User: The target is bacterial thioredoxin, a small redox protein, and the binder is an antibody Fv with a heavy chain (HC) and a light chain (LC).

Target: MAAQITDATFEASVLKSAIPVLIDFWAPWCGPCRAMGPVIDELAAEYEGKVLIVKMNVDDNPATPSKYGIRAIPTLILFKNGEVVEQVTGAVSKSSIKDMIAQKALG

Starting Fv: VH: QVQLPESGPRLVKPSETLSLTCSVSGESISNVKSYWTWIRQHPGKGLEWIGNIQSSGLTNYSPSLKTRLTISIDTSKNQFYLRLNSATAADTAVYYCARERYIPHGGSYYLPLMDVWGQGTTVTVSS VL: DIVMTQSPLSLPVTPGEPASISCRSSQSSVGLLGNRDADWYLQKPGQSPQLLIYLTSNRASGVPDRFSGSGSGTYFTLKISRVEAEDVGVYYCMQLLQTTATFGQGTKVEIK

The predicted pose of the binder on its target:
């Protein structure tokens, strides 16, 4: 299961991470967000130790989404060495996310 | 449809609490996709966002007002409220309530819009 | 914090002619993907603000097609193809991020 992170834990978990981090910005009432949730959980297990894959609830954590210019949800942001390397708006397929990780995080 | 009339005292004495009510009609205030918002406009100046509240009680406040500001909600009355403590002349403004609402887009995501505004109510802080 | 800067702040117009208003969002130190969208509001004299354009280029319901929006990155433009007398008022650009709103200073459009 992908871990939940907060505004308070973002720096330590994401910016200071030794490996790439993929963040799923979501909300409980958001149908497309909930539909993507299981895909994110599968990827978190598949990439354990290679890419840290986490979720952030935007209702409870407004600061990080605002800082990174997020208006719509779901949104995925991929970090490498504390920097944004990719951003995707809207629910996308598992294969699309895997391609992004291969090209932007691990390649 | 949706209407957001503001009400409350037009004159507030310095150091007293500025208190306003927004009555929501045409929609349930309990919609979890909606954030109920206060905005003000000082005389001869532009719009300033004050803060918002969701029916769960989750609030977001402007940093400049945070220490004096309380926004609250009463879902049984379909109303939300602004309290601004220790009022000064600088708080003289037209106060608006507004709706920030997440709407679906293309089946793949939601985005917020601020699409409905109240008519505004003028509050003067003066001795 | 985001700052929205509008230009011009005052725009005298002649009915029937085009008008253009620009808005720039400050680009805080976010990563490479700091793209923004902007919404536009019109506050007619004595009225509350009304939504004209959302997500940079989408007209709100009931807004005439003489209004259009465009932009990319941090730079946004509202255009009125042929100004009418009813278009006078103050135009605000705004960014709405995680339900927090930031408004520009406003552009006053008036008949010269």
């Amino acid at each position: 299961m992908a871990a939940q992170i907060t505004d308070a834990t973002f720096e330590a978990s994401v910016l200071k991470s030794a490996i790439p981090v993929l963040i799923d910005f979501w909300a409980p009432w958001c149908g497309p967000c909930r539909a993507m949730g299981p895909v994110i959980d599968e990827l978190a297990a598949e990439y354990e130790g290679k890419v840290l894959i986490v979720k952030m609830n935007v209702d409870d954590n407004p600061a990080t989404p605002s800082k990174y210019g997020i208006r719509a949800i779901p949104t995925l942001i991929l970090f490498k060495n504390g920097e944004v390397v990719e951003q995707v708006t809207g629910a996308v397929s598992k294969s699309s996310i895997k391609d992004m990780i291969a090209q932007k995080a691990l390649g | 449809q949706v209407q957001l009339p503001e009400s409350g005292p037009r004159l507030v004495k310095p150091s007293e609490t500025l208190s306003l009510t927004c009555s929501v009609s045409g929609e349930s205030i309990s919609n979890v996709k909606s954030y109920w918002t206060w905005i003000r406009q000082h005389p001869g100046k532009g719009l300033e966002w004050i803060g918002n509240i969701q029916s769960s009680g989750l609030t977001n406040y402007s940093p400049s007002l945070k220490t004096r500001l309380t926004i609250s909600i009463d879902t049984s009355k379909n109303q939300f409220y602004l309290r601004l403590n220790s009022a000064t002349a600088a708080d003289t403004a037209v106060y608006y309530c507004a709706r920030e609402r997440y709407i679906p887009h293309g089946g793949s995501y939601y985005l917020p819009l601020m699409d409905v505004w109240g008519q505004g109510t003028t509050v003067t802080v003066s001795s | 914090d985001i700052v929205m800067t509008q230009s011009p702040l005052s725009l005298p117009v002649t009915p029937g002619e085009p008008a253009s208003i620009s808005c720039r969002s400050s680009q805080s130190s976010v990563g490479l993907l700091g793209n923004r969208d902007a919404d536009w509001y019109l506050q007619k004299p004595g009225q509350s603000p009304q939504l004209l354009i959302y997500l940079t280029s989408n007209r709100a319901s009931g807004v005439p097609d003489r209004f259009s929006g465009s932009g990319s990155g941090t730079y946004f433009t509202l255009k009125i193809s042929r100004v009418e007398a009813e278009d006078v008022g103050v135009y605000y650009c705004m960014q709405l991020l995680q339900t927090t709103a930031t408004f520009g200073q406003g552009t006053k459009v008036e008949i010269k």

Where does it sit?

Expert: All structures and outcomes here are computed, and none rests on a binding measurement. Numbering is sequential along each chain.

The site spans target W29 to P32, V58 to P74, and V84 to A91. CDR-H3 hydrogen-bonds to target R71, I73 and A91, CDR-H1 covers target W29, and LC D39 forms a salt bridge with target R71.

User: With the best design so far as our reference, could HC S108T/LC L32T give a tighter hold?

Expert: Yes, a tighter hold is predicted. In CDR-H3, HC T108 keeps serine's backbone hydrogen bond to target A91. In CDR-L1, LC L32 only grazes target V84, whereas threonine packs against target Y68. That contact may help, but neither mutation is tested alone. Both enter the reference.

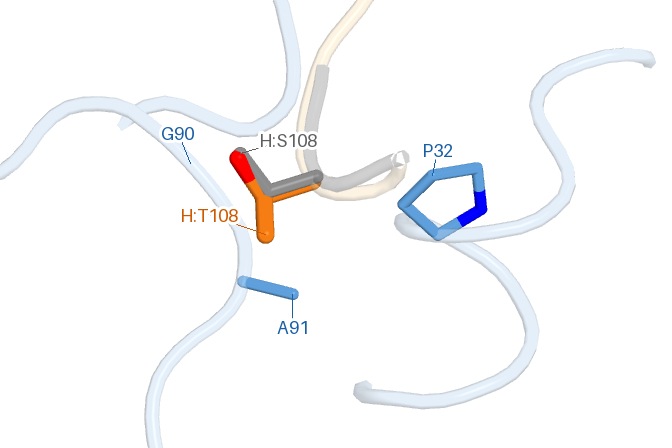
HC S108T near target P32, G90 and A91, with the old side chain gray, the new one orange and target residues blue. Each close-up shows one of several predicted models, with close polar atoms joined by dashes; the text counts only contacts that most of the models share.

User: If LC T32W were made, would binding suffer?

Expert: Yes, predicted binding suffers badly. Threonine rests against target Y68, but with tryptophan no reliable pose emerges. The large indole may not fit this part of the loop.

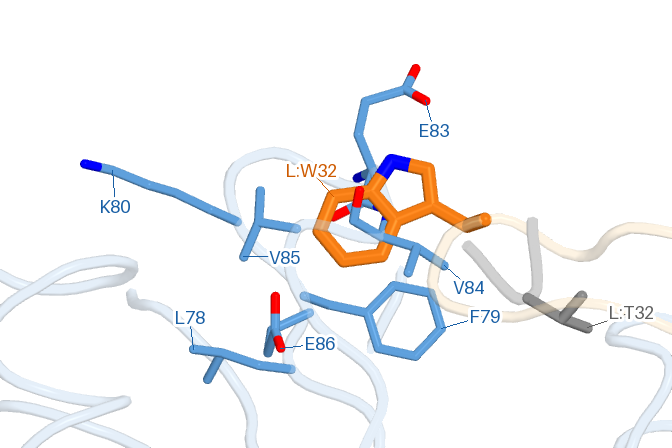
LC T32W overlaid on the reference pose, near target L78 to K80 and E83 to E86.

User: If we make LC T99N, do we lose affinity?

Expert: Yes, predicted affinity falls sharply, and the Fv's placement becomes uncertain. LC T99, in CDR-L3, has no steady target contact in the reference, so lost contacts do not explain this.

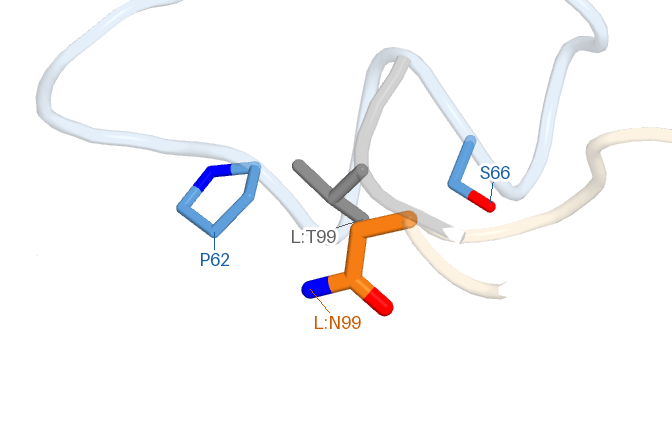
LC T99N overlaid on the reference pose, near target P62 and S66.

User: Assuming LC N35R were built, would it beat the reference?

Expert: Probably not; it is predicted to fall far short. This CDR-L1 asparagine just brushes target G69, and arginine finds no steady partner. So small a contact change leaves the large drop unexplained.

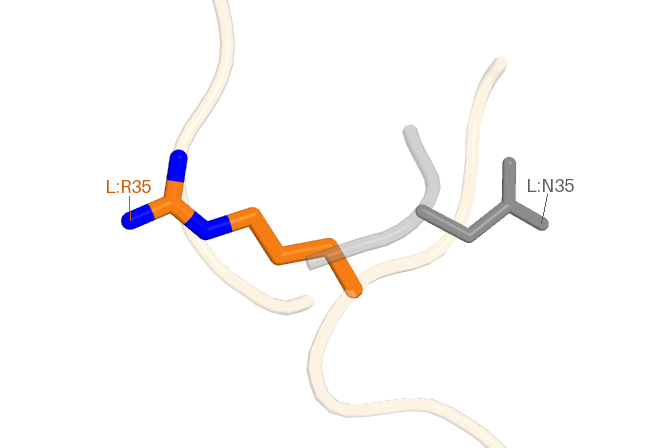
LC N35R, with the reference binder overlaid on the mutant's pose.

User: Is HC V32Y/Y110F an improvement?

Expert: No, it is a large predicted step backward. In the reference, HC V32 packs on target W29, while HC Y110 lies against target W29, C30 and P32 and pairs backbones with target I73. The mutant has no dependable pose. Added bulk at HC 32 or the missing hydroxyl at HC 110 could be responsible.

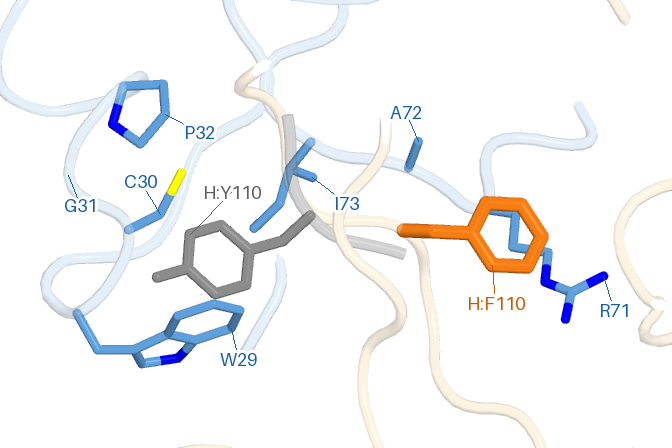
HC Y110F overlaid on the reference pose, near target W29 to P32 and R71 to I73.

User: Could HC K33V/G107F tighten the hold?

Expert: No, the modelled hold is much looser. Valine retains lysine's contact with target W29, and phenylalanine packs on target P32, which glycine hardly reaches. But the pose shifts: HC T108 loses its bond to target A91, and HC Y109 leaves target A72 and T89. The new contact seems a poor trade for that CDR-H3 arrangement.

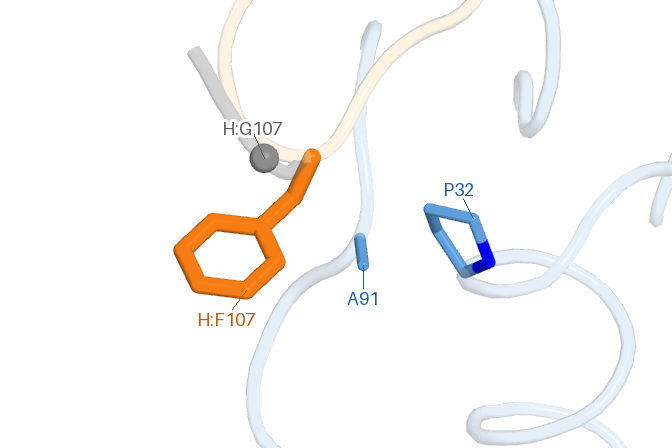
HC G107F near target P32 and A91.

User: Would binding suffer with LC L97F?

Expert: Yes, it is predicted to suffer. This CDR-L3 leucine packs on target G69, while phenylalanine makes no lasting contact. The pose moves, and HC Y109 trades target A72 and T89 for target W29, C30 and a backbone bond with I73. HC T108 lets go of target A91. A light-chain change can thus disturb the heavy chain's fit.

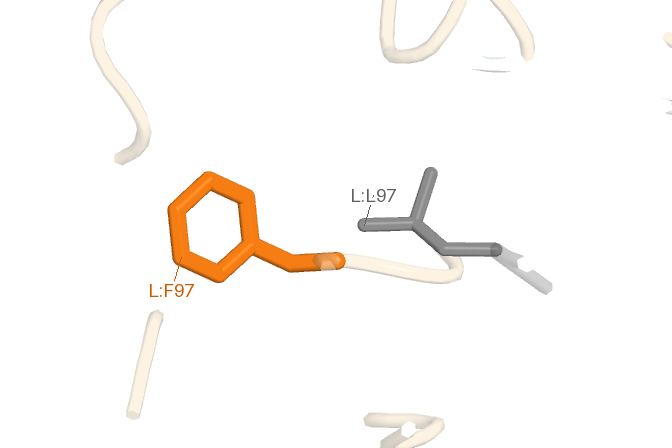
LC L97F, with the reference binder overlaid on the mutant's pose.

User: Do we lose affinity with HC L58F/LC L97I?

Expert: Yes, computed affinity drops steeply. In CDR-H2, HC L58 now only skims target D59, while phenylalanine reaches target P62, A63 and S66. However, LC I97 loses target G69 and the Fv shifts. Despite new contacts elsewhere, HC V32 leaves target W29 and HC T108 leaves target A91. Both replacements of LC L97 lose the same contact, suggesting that leucine's shape matters.

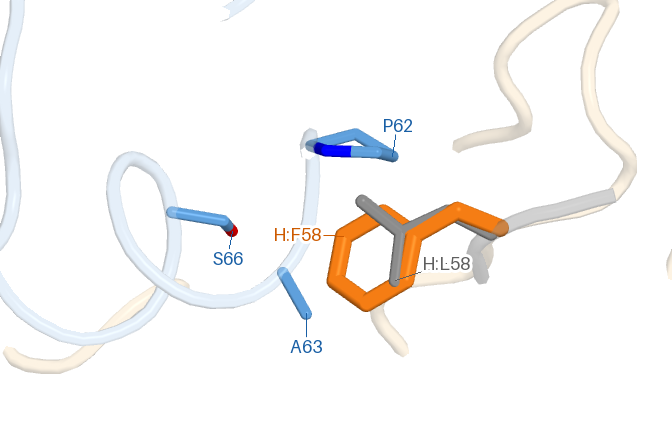
HC L58F near target P62, A63 and S66, with the reference binder overlaid on the mutant's pose.

User: Would an LC T99S mutant beat the reference?

Expert: Probably not; it falls far behind in the predictions. As with asparagine, no trustworthy pose appears, though threonine has no steady contact to lose. Both replacements lack its beta branch, which may help shape CDR-L3.

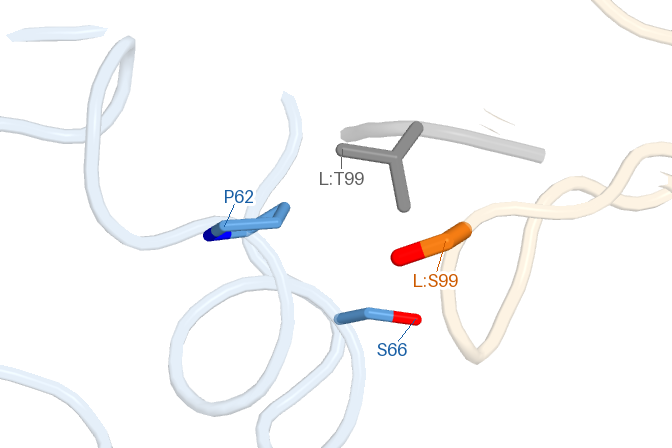
LC T99S overlaid on the reference pose, near target P62 and S66.

User: Does HC G107K/LC T100S improve on the reference?

Expert: No, it is a predicted step backward. Before and after, HC 107 only grazes target P32, and LC 100 only grazes target S66. The visible loss lies elsewhere, as LC L33 leaves target V84 and E86. Which mutation causes that is unclear.

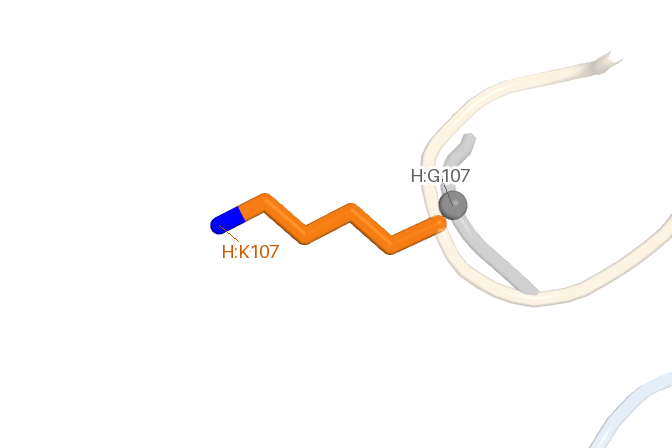
A close-up of HC G107K.

User: Could LC L33M/T99N grip more tightly?

Expert: No, a far looser grip is expected. The reference packs LC L33 against target V84 and E86, while the mutant has no convincing pose. LC T99N does that alone, so this says little about methionine.

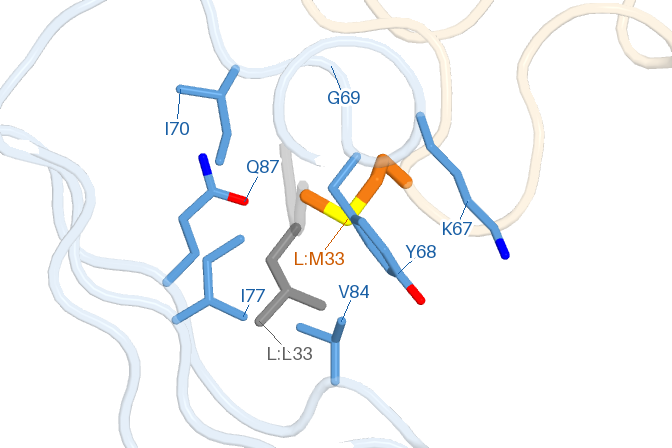
LC L33M overlaid on the reference pose, near target K67 to I70, I77, V84 and Q87.

User: If HC L58R were made, would binding suffer?

Expert: No, predicted binding actually improves. Where leucine scarcely meets target D59, arginine packs on target D59 and D60, hydrogen-bonds to the former's backbone and forms a salt bridge with the latter. A long, positive side chain appears to suit this acidic loop. The mutation joins the reference.

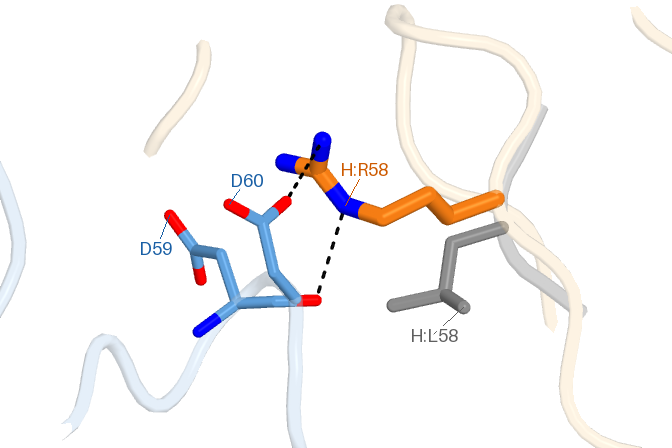
HC L58R near target D59 and D60.

User: If we make HC T108W/LC L55D, do we lose affinity?

Expert: Yes, predicted affinity falls. Tryptophan preserves the backbone bond to target A91. In CDR-L2, LC L55 packs along target R71, but aspartate barely reaches it and forms no salt bridge. HC L111 gains contact with that arginine, apparently without compensating. The lost packing is a plausible cause, though tryptophan may contribute.

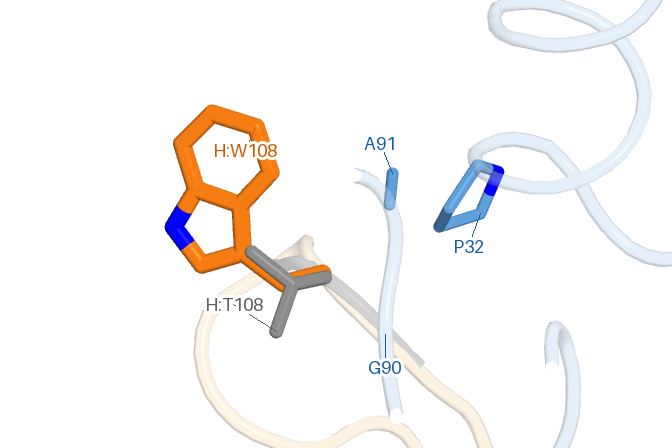
HC T108W near target P32, G90 and A91.

User: Assuming HC Y35R/Y109F were built, would it beat the reference?

Expert: Most likely, yes, by the predictions. In CDR-H1, arginine replaces tyrosine's hydrogen bond to target D59 with a salt bridge. HC F109 keeps the packing on target A72, T89 and G90 without a hydroxyl. LC T99 now hydrogen-bonds to target S66, and LC Q98 trades packing on target V58 for P62. The charge pairing is a likely help, though it is not isolated. Both mutations are carried forward.

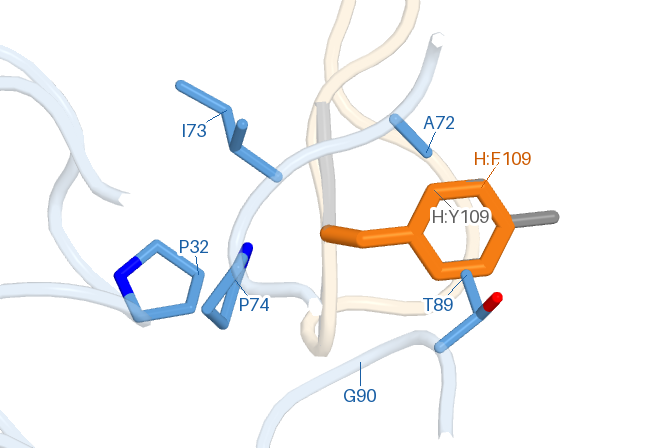
HC Y109F near target P32, A72 to P74, T89 and G90.

User: Is HC K33I/Y110A an improvement?

Expert: No, it is a major predicted setback. Isoleucine still meets target W29, but alanine gives up tyrosine's packing on target W29, C30 and P32 and its backbone bond to I73, only brushing target R71 and A72. The pose shifts, with HC F109 taking over target W29 and I73. HC R35 loses its salt bridge and HC T108 its bond to target A91. This suggests that the ring at HC 110 keeps the loop aligned.

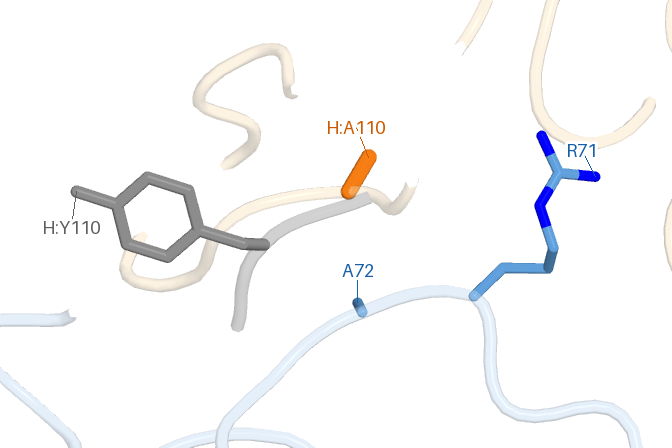
HC Y110A near target R71 and A72, with the reference binder overlaid on the mutant's pose.

User: Could HC P112L give a tighter hold?

Expert: Yes, the modelled hold is tighter. This CDR-H3 proline already packs on and hydrogen-bonds to target R71. Leucine keeps both contacts and adds a backbone-to-backbone bond, plausibly because it has the amide hydrogen that proline lacks. HC L111 moves from target A72 to R71, while LC Q98 loses a bond to that arginine's backbone. The mutation is kept.

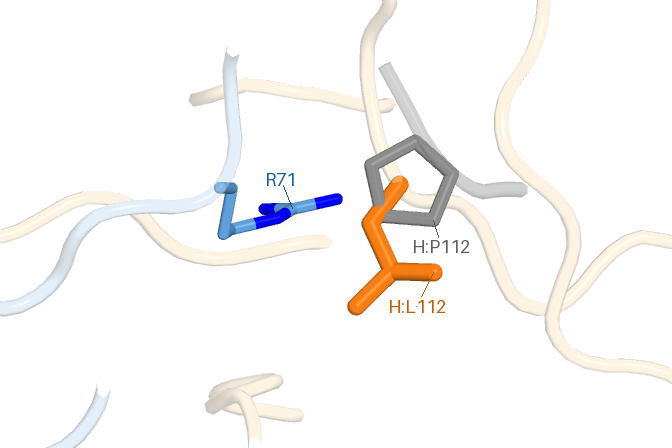
HC P112L near target R71.

User: Which design is best overall?

Expert: The one carrying HC Y35R/L58R/S108T/Y109F/P112L and LC L32T. It is predicted to bind far better than the start, with a confidently modelled interface.

Final Fv: VH: QVQLPESGPRLVKPSETLSLTCSVSGESISNVKSRWTWIRQHPGKGLEWIGNIQSSGRTNYSPSLKTRLTISIDTSKNQFYLRLNSATAADTAVYYCARERYIPHGGTFYLLLMDVWGQGTTVTVSS VL: DIVMTQSPLSLPVTPGEPASISCRSSQSSVGTLGNRDADWYLQKPGQSPQLLIYLTSNRASGVPDRFSGSGSGTYFTLKISRVEAEDVGVYYCMQLLQTTATFGQGTKVEIK

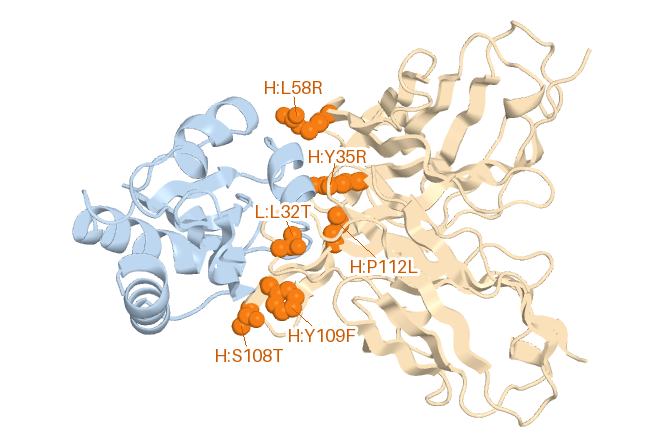
The final complex, with the target pale blue, the binder pale orange and side chains that differ from the start as orange spheres.

User: What does this target want from a binder?

Expert: The predictions favor a CDR-H3 that pairs its backbone with target R71, I73 and A91, using leucine rather than proline at HC 112. They favor aromatic rings at HC 109, against target A72, T89 and G90, and at HC 110, against target W29, C30 and P32. HC V32, K33 and Y102 also cover target W29, and LC D39 pairs with target R71.

Arginines at HC 35 and 58 suit target D59 and D60, although in the final model HC R58 holds them through backbone bonds and packing, without its salt bridge.

The predictions also favor keeping LC L97 and T99, and avoiding tryptophan at LC 32 and arginine at LC 35. More tentatively, since the evidence comes from paired mutations, they favor retaining HC G107 and LC L55. Every mutant that shifts the pose and breaks the bond to target A91 is predicted to bind worse, whatever contacts it gains.